Designing an antibody Fv against a nuclear transport factor 2 family protein

This site mixes oily side chains with charged groups and exposed backbone, so a binder must cover nonpolar surface without leaving polar atoms unpaired. The target is a nuclear transport factor 2 family protein from a Planctomycetota bacterium. Every structure and binding outcome here comes from computation, not measurement.

Target: MSISRETLQRYLDVHNAAIDAGDFAALVQLFAPDGELHFVGIDFGPFAGRDAIAAAFRERPPINKLALTSVTADGNKATAVYATAENPGERAGTLVLTTDDELIRRLTISVIKRPTDG

Starting Fv: VH: QVQLVQSGAEVKKPGSSVKVSCKASGGTLSNSVISWVRQAPGQGLEWMGGILVKKGRPNYAQKFQGRVTITADESTSTAYMELSSLRSEDTAVYYCARSEVEFNFYGAKASNAFDIWGQGTTVTVSS VL: QSALTQPASVSASPGQSITISCTGTSSFTISGNSVSWYQQHPGKAPKLLIFDVSKRASGVSHRFSGSKSGNTASLTISGLQAEDEADYYCASRIDFYGIVFGTGTKVTVL

Co-folded model of the target and the binder:
Amino acid sequence: MSISRETLQRYLDVHNAAIDAGDFAALVQLFAPDGELHFVGIDFGPFAGRDAIAAAFRERPPINKLALTSVTADGNKATAVYATAENPGERAGTLVLTTDDELIRRLTISVIKRPTDG
Amino acid sequence: QVQLVQSGAEVKKPGSSVKVSCKASGGTLSNSVISWVRQAPGQGLEWMGGILVKKGRPNYAQKFQGRVTITADESTSTAYMELSSLRSEDTAVYYCARSEVEFNFYGAKASNAFDIWGQGTTVTVSS
Amino acid sequence: QSALTQPASVSASPGQSITISCTGTSSFTISGNSVSWYQQHPGKAPKLLIFDVSKRASGVSHRFSGSKSGNTASLTISGLQAEDEADYYCASRIDFYGIVFGTGTKVTVL
């Protein structure tokens, strides 16, 4: 398993645990100190550095656990399609992650716009 | 249109607890954070905490952590705030207030404002 | 201590304009479009006037306007009227749950 695939899986596991805890500090620590968080499909970000990323998760916290429905990884880049764990048959967007060693250098989260479903 | 109606005034002794209710009428609280804000006589507004109703997840101001409990019952569109170990400085008007929440598949965004306020509940703590 | 400072009082005659400032302390930066403003008459609950810095809430008179420059938000009341005599609070959202209120400003119509 490539470093980027392992890092993406670790991101998902920590993300889902953070929702249960209501605390995203561990998720922030997966990013490089100068790492970047980008969103597509919502007007939010981009965020550079751990302080800005921590503020982003405090402002718009993840609230749905995610499940990956496909993963493609090559070297330091991984791309995945995700759904909510509650509705795994419905695509919710994509995650594109690049790594620097075992840390996230850049994460891009694409969100499909839909009416609020809760 | 949604209105927030709070329970009536309370007079309490030091060391006791008070529980204030906040019921929505004319709508639901499902896509809301309900916050509790207090105002001591002649003083400003102070945020105590809030709850994301759909998830039942509360969050508290550090000053009140350990003394305040915020809950919600989505089926009755009612939020509650309980403040324990009351002191005279807890004498205040307690307001509930709503922020709308936008959900998407990834996360939630609360509006930057309280668009609807309850009428307030006066709590007096005296020996 | 509040992280948002407002003048304690402002007064003016009917028809004049006033501006109420809301400034973050040295340790508090007002972020993005997080600012809202509330009007509170004696014995009443606060009422939303302005959200997202400059957007008027439904039914609020065009005489109320909001702006932000640097770490200071401002509420302007033009054409001051007797019913504008009230307390005014700014607020800033600090995270998904948390909101910080300013110290409050008493407006007196002379």

Numbering is sequential along each chain. Each step mutates the template, the best design so far. Residues marked heavy-chain or light-chain belong to the antibody, and all others to the target.

1. Q: What does heavy-chain S30R do to the predicted strength of the complex? A: Nothing notable, so the template stays. Neither side chain keeps steady contact with the target from this CDR-H1 position. Heavy-chain Lys109 gains a salt bridge to Glu59, without evident benefit.

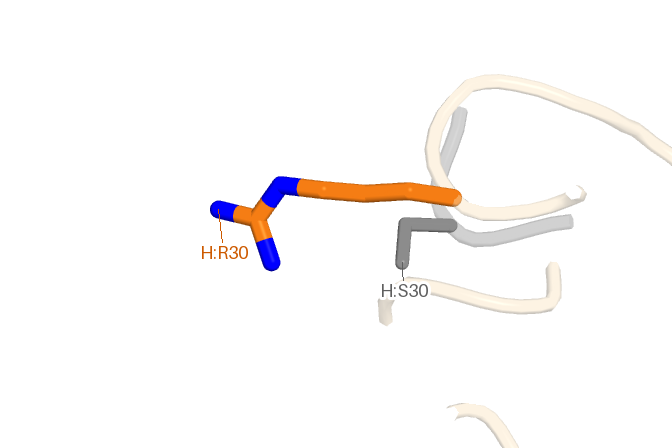
Heavy-chain S30R, old side chain gray and new orange; target residues, blue in other close-ups, are too distant to appear. Here and below, any dashes link polar atoms that lie close in one sampled model; the description keeps to bonds found in a majority of the models.

2. Q: Is predicted binding diminished in the heavy-chain G107E variant? A: Yes, greatly, and the mutation is dropped. In CDR-H3, heavy-chain Gly107 only grazes Pro61, Pro62 and Ile63. The variant cannot be placed reliably, but burying a charge among such nonpolar neighbours is plausibly costly.

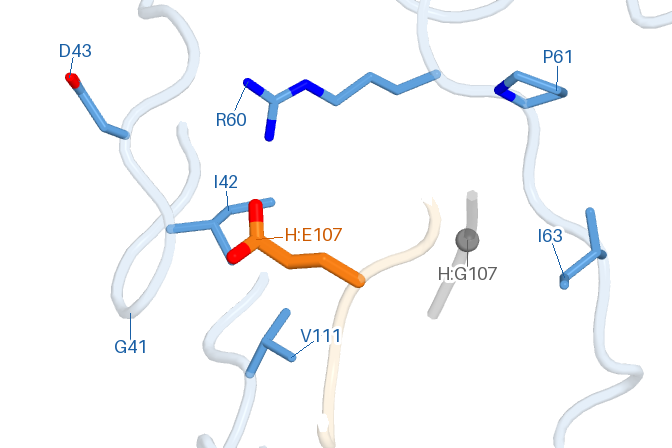
Heavy-chain G107E overlaid on the template's pose, with target Ile42, Arg60, Pro61 and Ile63.

3. Q: How is the computed favourability of binding affected by heavy-chain N104Q+K109F? A: It goes down, and the template stands. In CDR-H3, heavy-chain Asn104 rests on Val111, and heavy-chain Lys109 lies against Arg60 despite their like charges. The variant's placement is uncertain, and neither mutation can be singled out.

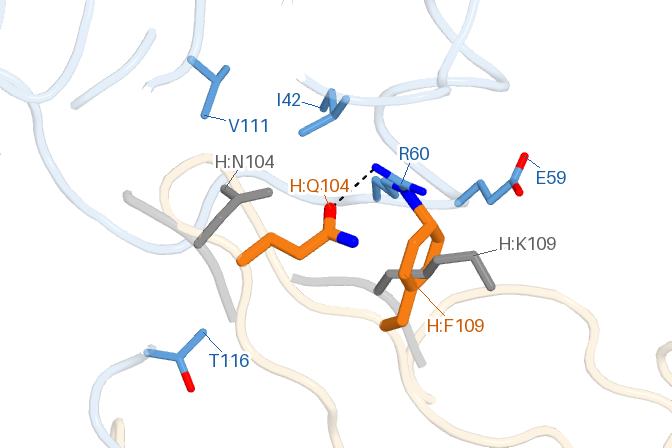
Heavy-chain N104Q+K109F, with target Ile42, Glu59, Arg60 and Val111.

4. Q: Does heavy-chain F105Q compromise predicted recognition of the target? A: No, recognition improves greatly, making this the template. The glutamine keeps this CDR-H3 position's backbone hydrogen bond to Asn64 and its packing against Ala92 and Arg114, though not Thr84. Heavy-chain Arg57 also reaches Gly22. A polar side chain probably suits the charged surroundings of Arg114 better than an oily ring.

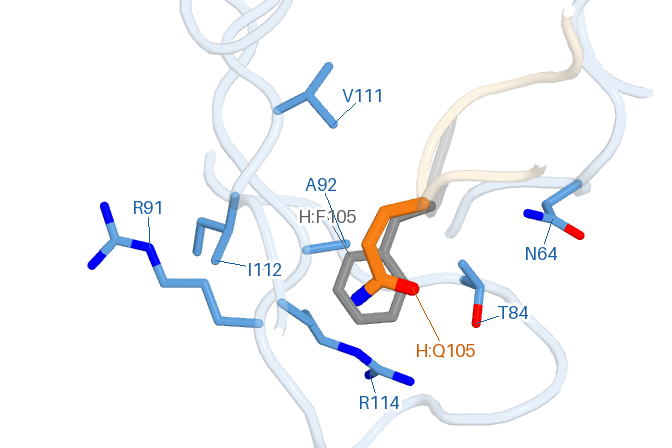
Heavy-chain F105Q, with target Asn64, Thr84, Ala92 and Arg114.

5. Q: Is the heavy-chain Q105N variant predicted to be a poorer binder than the template? A: No, about equivalent, and glutamine stays. The shorter amide still meets Ala92 and Arg114, while a hydrogen bond to the Ile112 backbone replaces the one to Asn64. Either amide length seems acceptable.

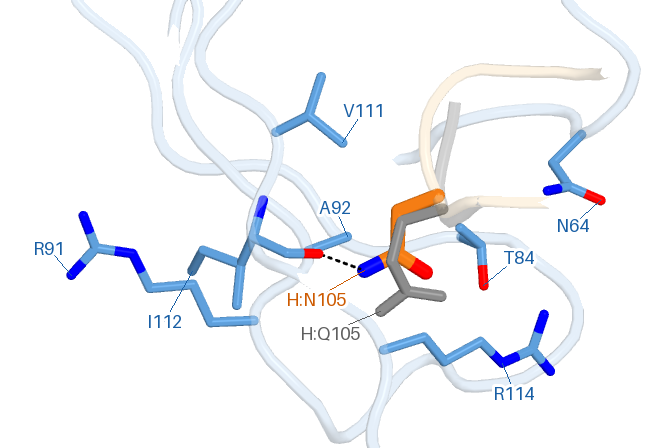
Heavy-chain Q105N, with target Asn64, Ala92, Ile112 and Arg114.

6. Q: What does heavy-chain R57F+K109W do to the modelled strength of the complex? A: It weakens it sharply, so neither is kept. The tryptophan adds Ile42 and Phe44 to the lysine's contact with Arg60. In CDR-H2, however, phenylalanine loses the arginine's hydrogen bond to the Ile19 backbone and its contact with Gly22. That loss may matter, but the pairing leaves the cause open.

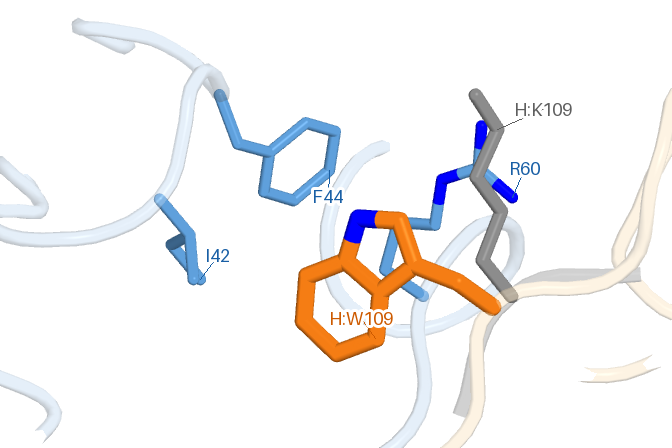
Heavy-chain K109W, with target Ile42, Phe44 and Arg60.

7. Q: Is expected binding diminished in the heavy-chain Y106P variant? A: Yes, severely, and tyrosine stays. In CDR-H3, heavy-chain Tyr106 sits against Phe39, Pro62, Ile109 and Val111, and forms a backbone-to-backbone hydrogen bond with Ile63. Proline touches Phe39, Ile42 and Val111 but loses that bond, and the neighbouring heavy-chain Gln105 lets go of Asn64. Proline is smaller and lacks a backbone NH, which probably disturbs both packing and loop alignment.

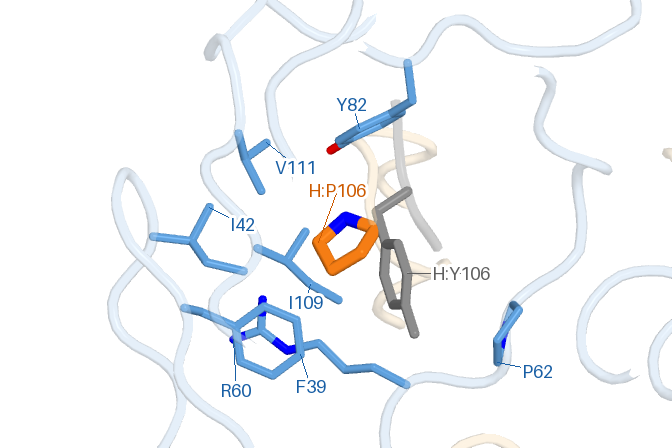
Heavy-chain Y106P, with target Phe39, Ile42, Pro62, Ile109 and Val111.

8. Q: How is the predicted favourability of binding affected by heavy-chain G107F? A: It goes up, and the variant becomes the template. Where glycine made only glancing contact, the ring nestles against Phe39, Ile42, Phe44 and Arg60, apparently covering a largely hydrophobic patch. Heavy-chain Tyr106 gains a hydrogen bond to Tyr11 and contacts with His15 and Leu66, while heavy-chain Ala108 leaves Ile63.

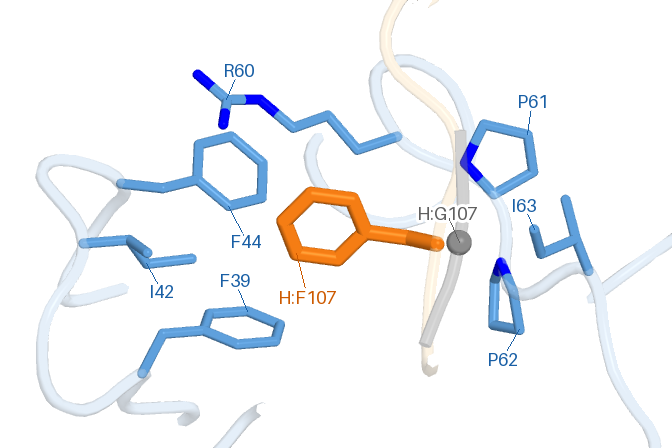
Heavy-chain G107F, with target Phe39, Ile42, Phe44 and Arg60.

9. Q: Does heavy-chain Q105E + light-chain G98N compromise modelled recognition? A: No, recognition improves, and both enter the template. The glutamate turns a hydrogen bond with Arg114 into a salt bridge and keeps the backbone bond to Asn64. Light-chain position 98, in CDR-L3, has no lasting target contact before or after. Charge pairing is a plausible explanation, but neither mutation is tested alone.

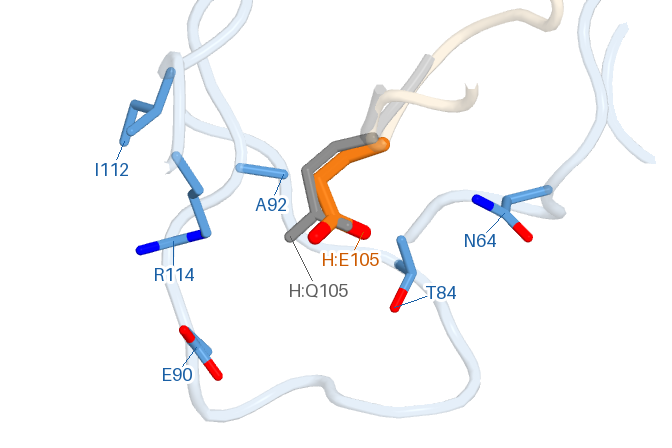
Heavy-chain Q105E, with target Asn64, Thr84, Ala92 and Arg114.

10. Q: Is the heavy-chain F107M + light-chain F96Y variant expected to be a poorer binder than the template? A: Yes, far poorer, and it is set aside. Methionine touches the same residues as heavy-chain Phe107. In CDR-L3, tyrosine preserves light-chain Phe96's backbone bond to Arg58 and its packing on Pro61. Heavy-chain Lys55 loses a hydrogen bond to the Ile63 backbone, but the contacts do not really explain so large a drop.

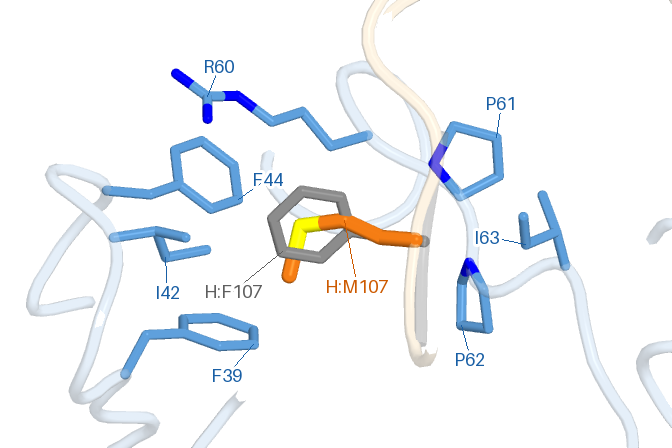
Heavy-chain F107M, with target Phe39, Ile42, Phe44 and Arg60.

11. Q: What does heavy-chain F107Y + light-chain F96R do to the computed strength of the complex? A: It weakens it greatly, so the template stands. The tyrosine hydrogen-bonds to Arg60 but loses Phe44. The arginine abandons Arg58 and Pro61 for Gly22, and heavy-chain Lys55 and Arg57 lose their holds on Ile63 and Ile19 respectively. Either mutation could be responsible.

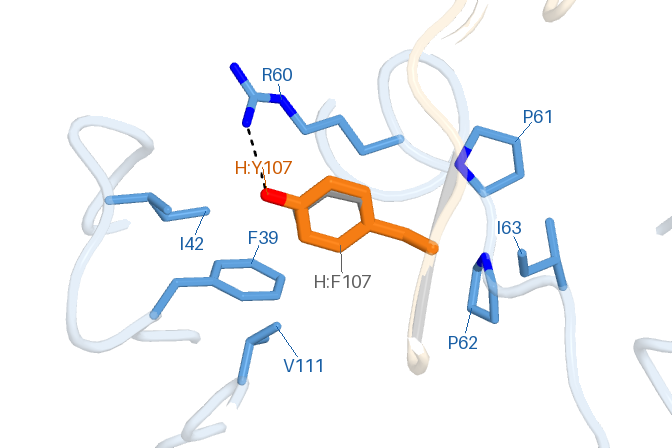
Heavy-chain F107Y, with target Phe39, Ile42, Arg60 and Pro61.

12. Q: Is predicted binding diminished in the heavy-chain F107G variant? A: Yes, greatly, and phenylalanine stays. Glycine gives up Phe39, Ile42, Phe44 and Arg60, merely brushing Pro61, Pro62 and Ile63. Heavy-chain Tyr106 picks up Phe39 and Val111, apparently without compensating. This single reversal supports the ring's importance.

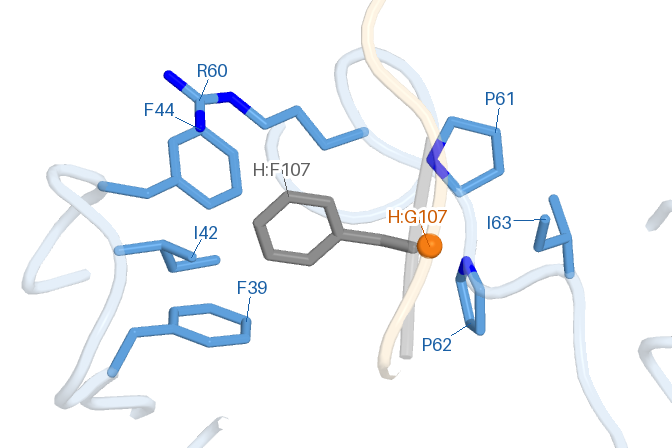
Heavy-chain F107G, with target Phe39, Ile42, Phe44 and Arg60.

13. Q: How is the modelled favourability of binding affected by heavy-chain E105F+F107E? A: It falls steeply, and the swap is discarded. No dependable structure emerges. The swap removes the acid that pairs with Arg114 and the ring that covers the hydrophobic patch, so both positions are plausibly mismatched.

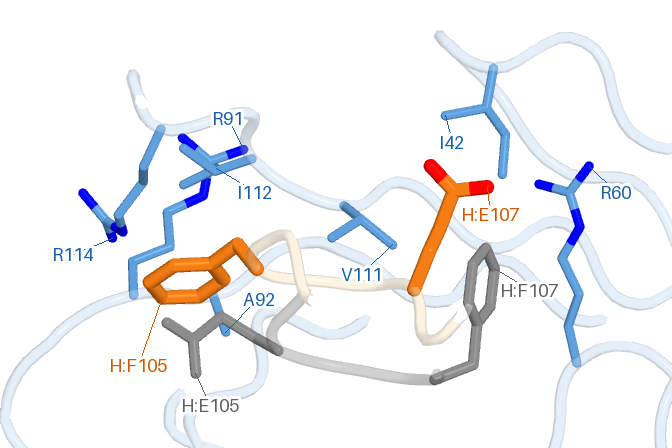
Heavy-chain E105F+F107E overlaid on the template's pose, with target Ile42, Arg60, Ala92 and Arg114.

14. Q: Does heavy-chain Y106A compromise predicted recognition? A: Yes, and tyrosine is retained. Alanine keeps the backbone bond to Ile63 but loses the hydrogen bond to Tyr11 and the packing against Pro62, Leu66, Tyr82 and Ile109. Heavy-chain Phe107 takes up Pro62, Ile109 and Val111 while leaving Ile42. The tyrosine side chain thus seems to contribute beyond its backbone.

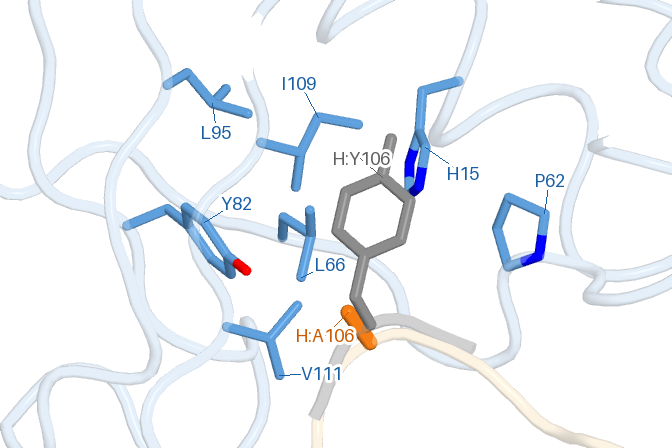
Heavy-chain Y106A, with target Pro62, Leu66, Tyr82 and Ile109.

The best design overall comes from step 9 and carries heavy-chain F105E+G107F + light-chain G98N. It is predicted to bind far better than the starting Fv, with a confidently modelled interface.

Final Fv: VH: QVQLVQSGAEVKKPGSSVKVSCKASGGTLSNSVISWVRQAPGQGLEWMGGILVKKGRPNYAQKFQGRVTITADESTSTAYMELSSLRSEDTAVYYCARSEVEFNEYFAKASNAFDIWGQGTTVTVSS VL: QSALTQPASVSASPGQSITISCTGTSSFTISGNSVSWYQQHPGKAPKLLIFDVSKRASGVSHRFSGSKSGNTASLTISGLQAEDEADYYCASRIDFYNIVFGTGTKVTVL

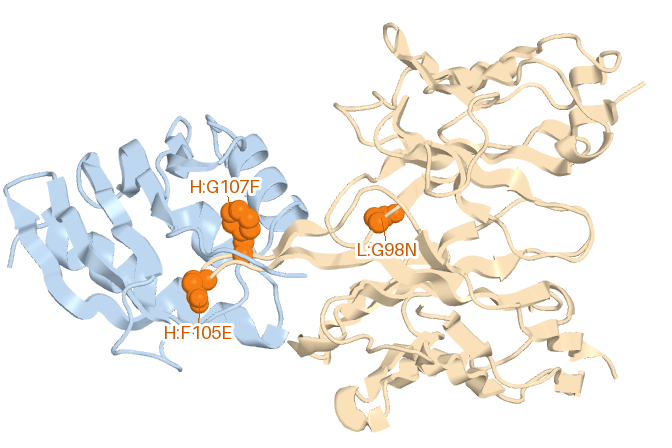
The final complex, target pale blue and antibody pale orange, with side chains that differ from the start as orange spheres.

The predictions favour an interface centred on CDR-H3. Heavy-chain position 105 prefers a polar side chain beside Arg114: an amide serves, and glutamate may be better. Heavy-chain 106 wants tyrosine, filling the space by Pro62, Leu66, Tyr82 and Ile109 while bonding to Tyr11 and the Ile63 backbone. Heavy-chain 107 wants phenylalanine against Phe39, Ile42 and Phe44.

Heavy-chain Lys55, Arg57 and Ala108 and light-chain Phe96 add hydrogen bonds to the target backbone and look worth keeping, although none is mutated alone. The predictions argue against phenylalanine at heavy-chain 105, proline or alanine at 106, and glycine or glutamate at 107. Methionine and tyrosine at 107 fare poorly too, but only alongside light-chain mutations, so their own effects remain uncertain.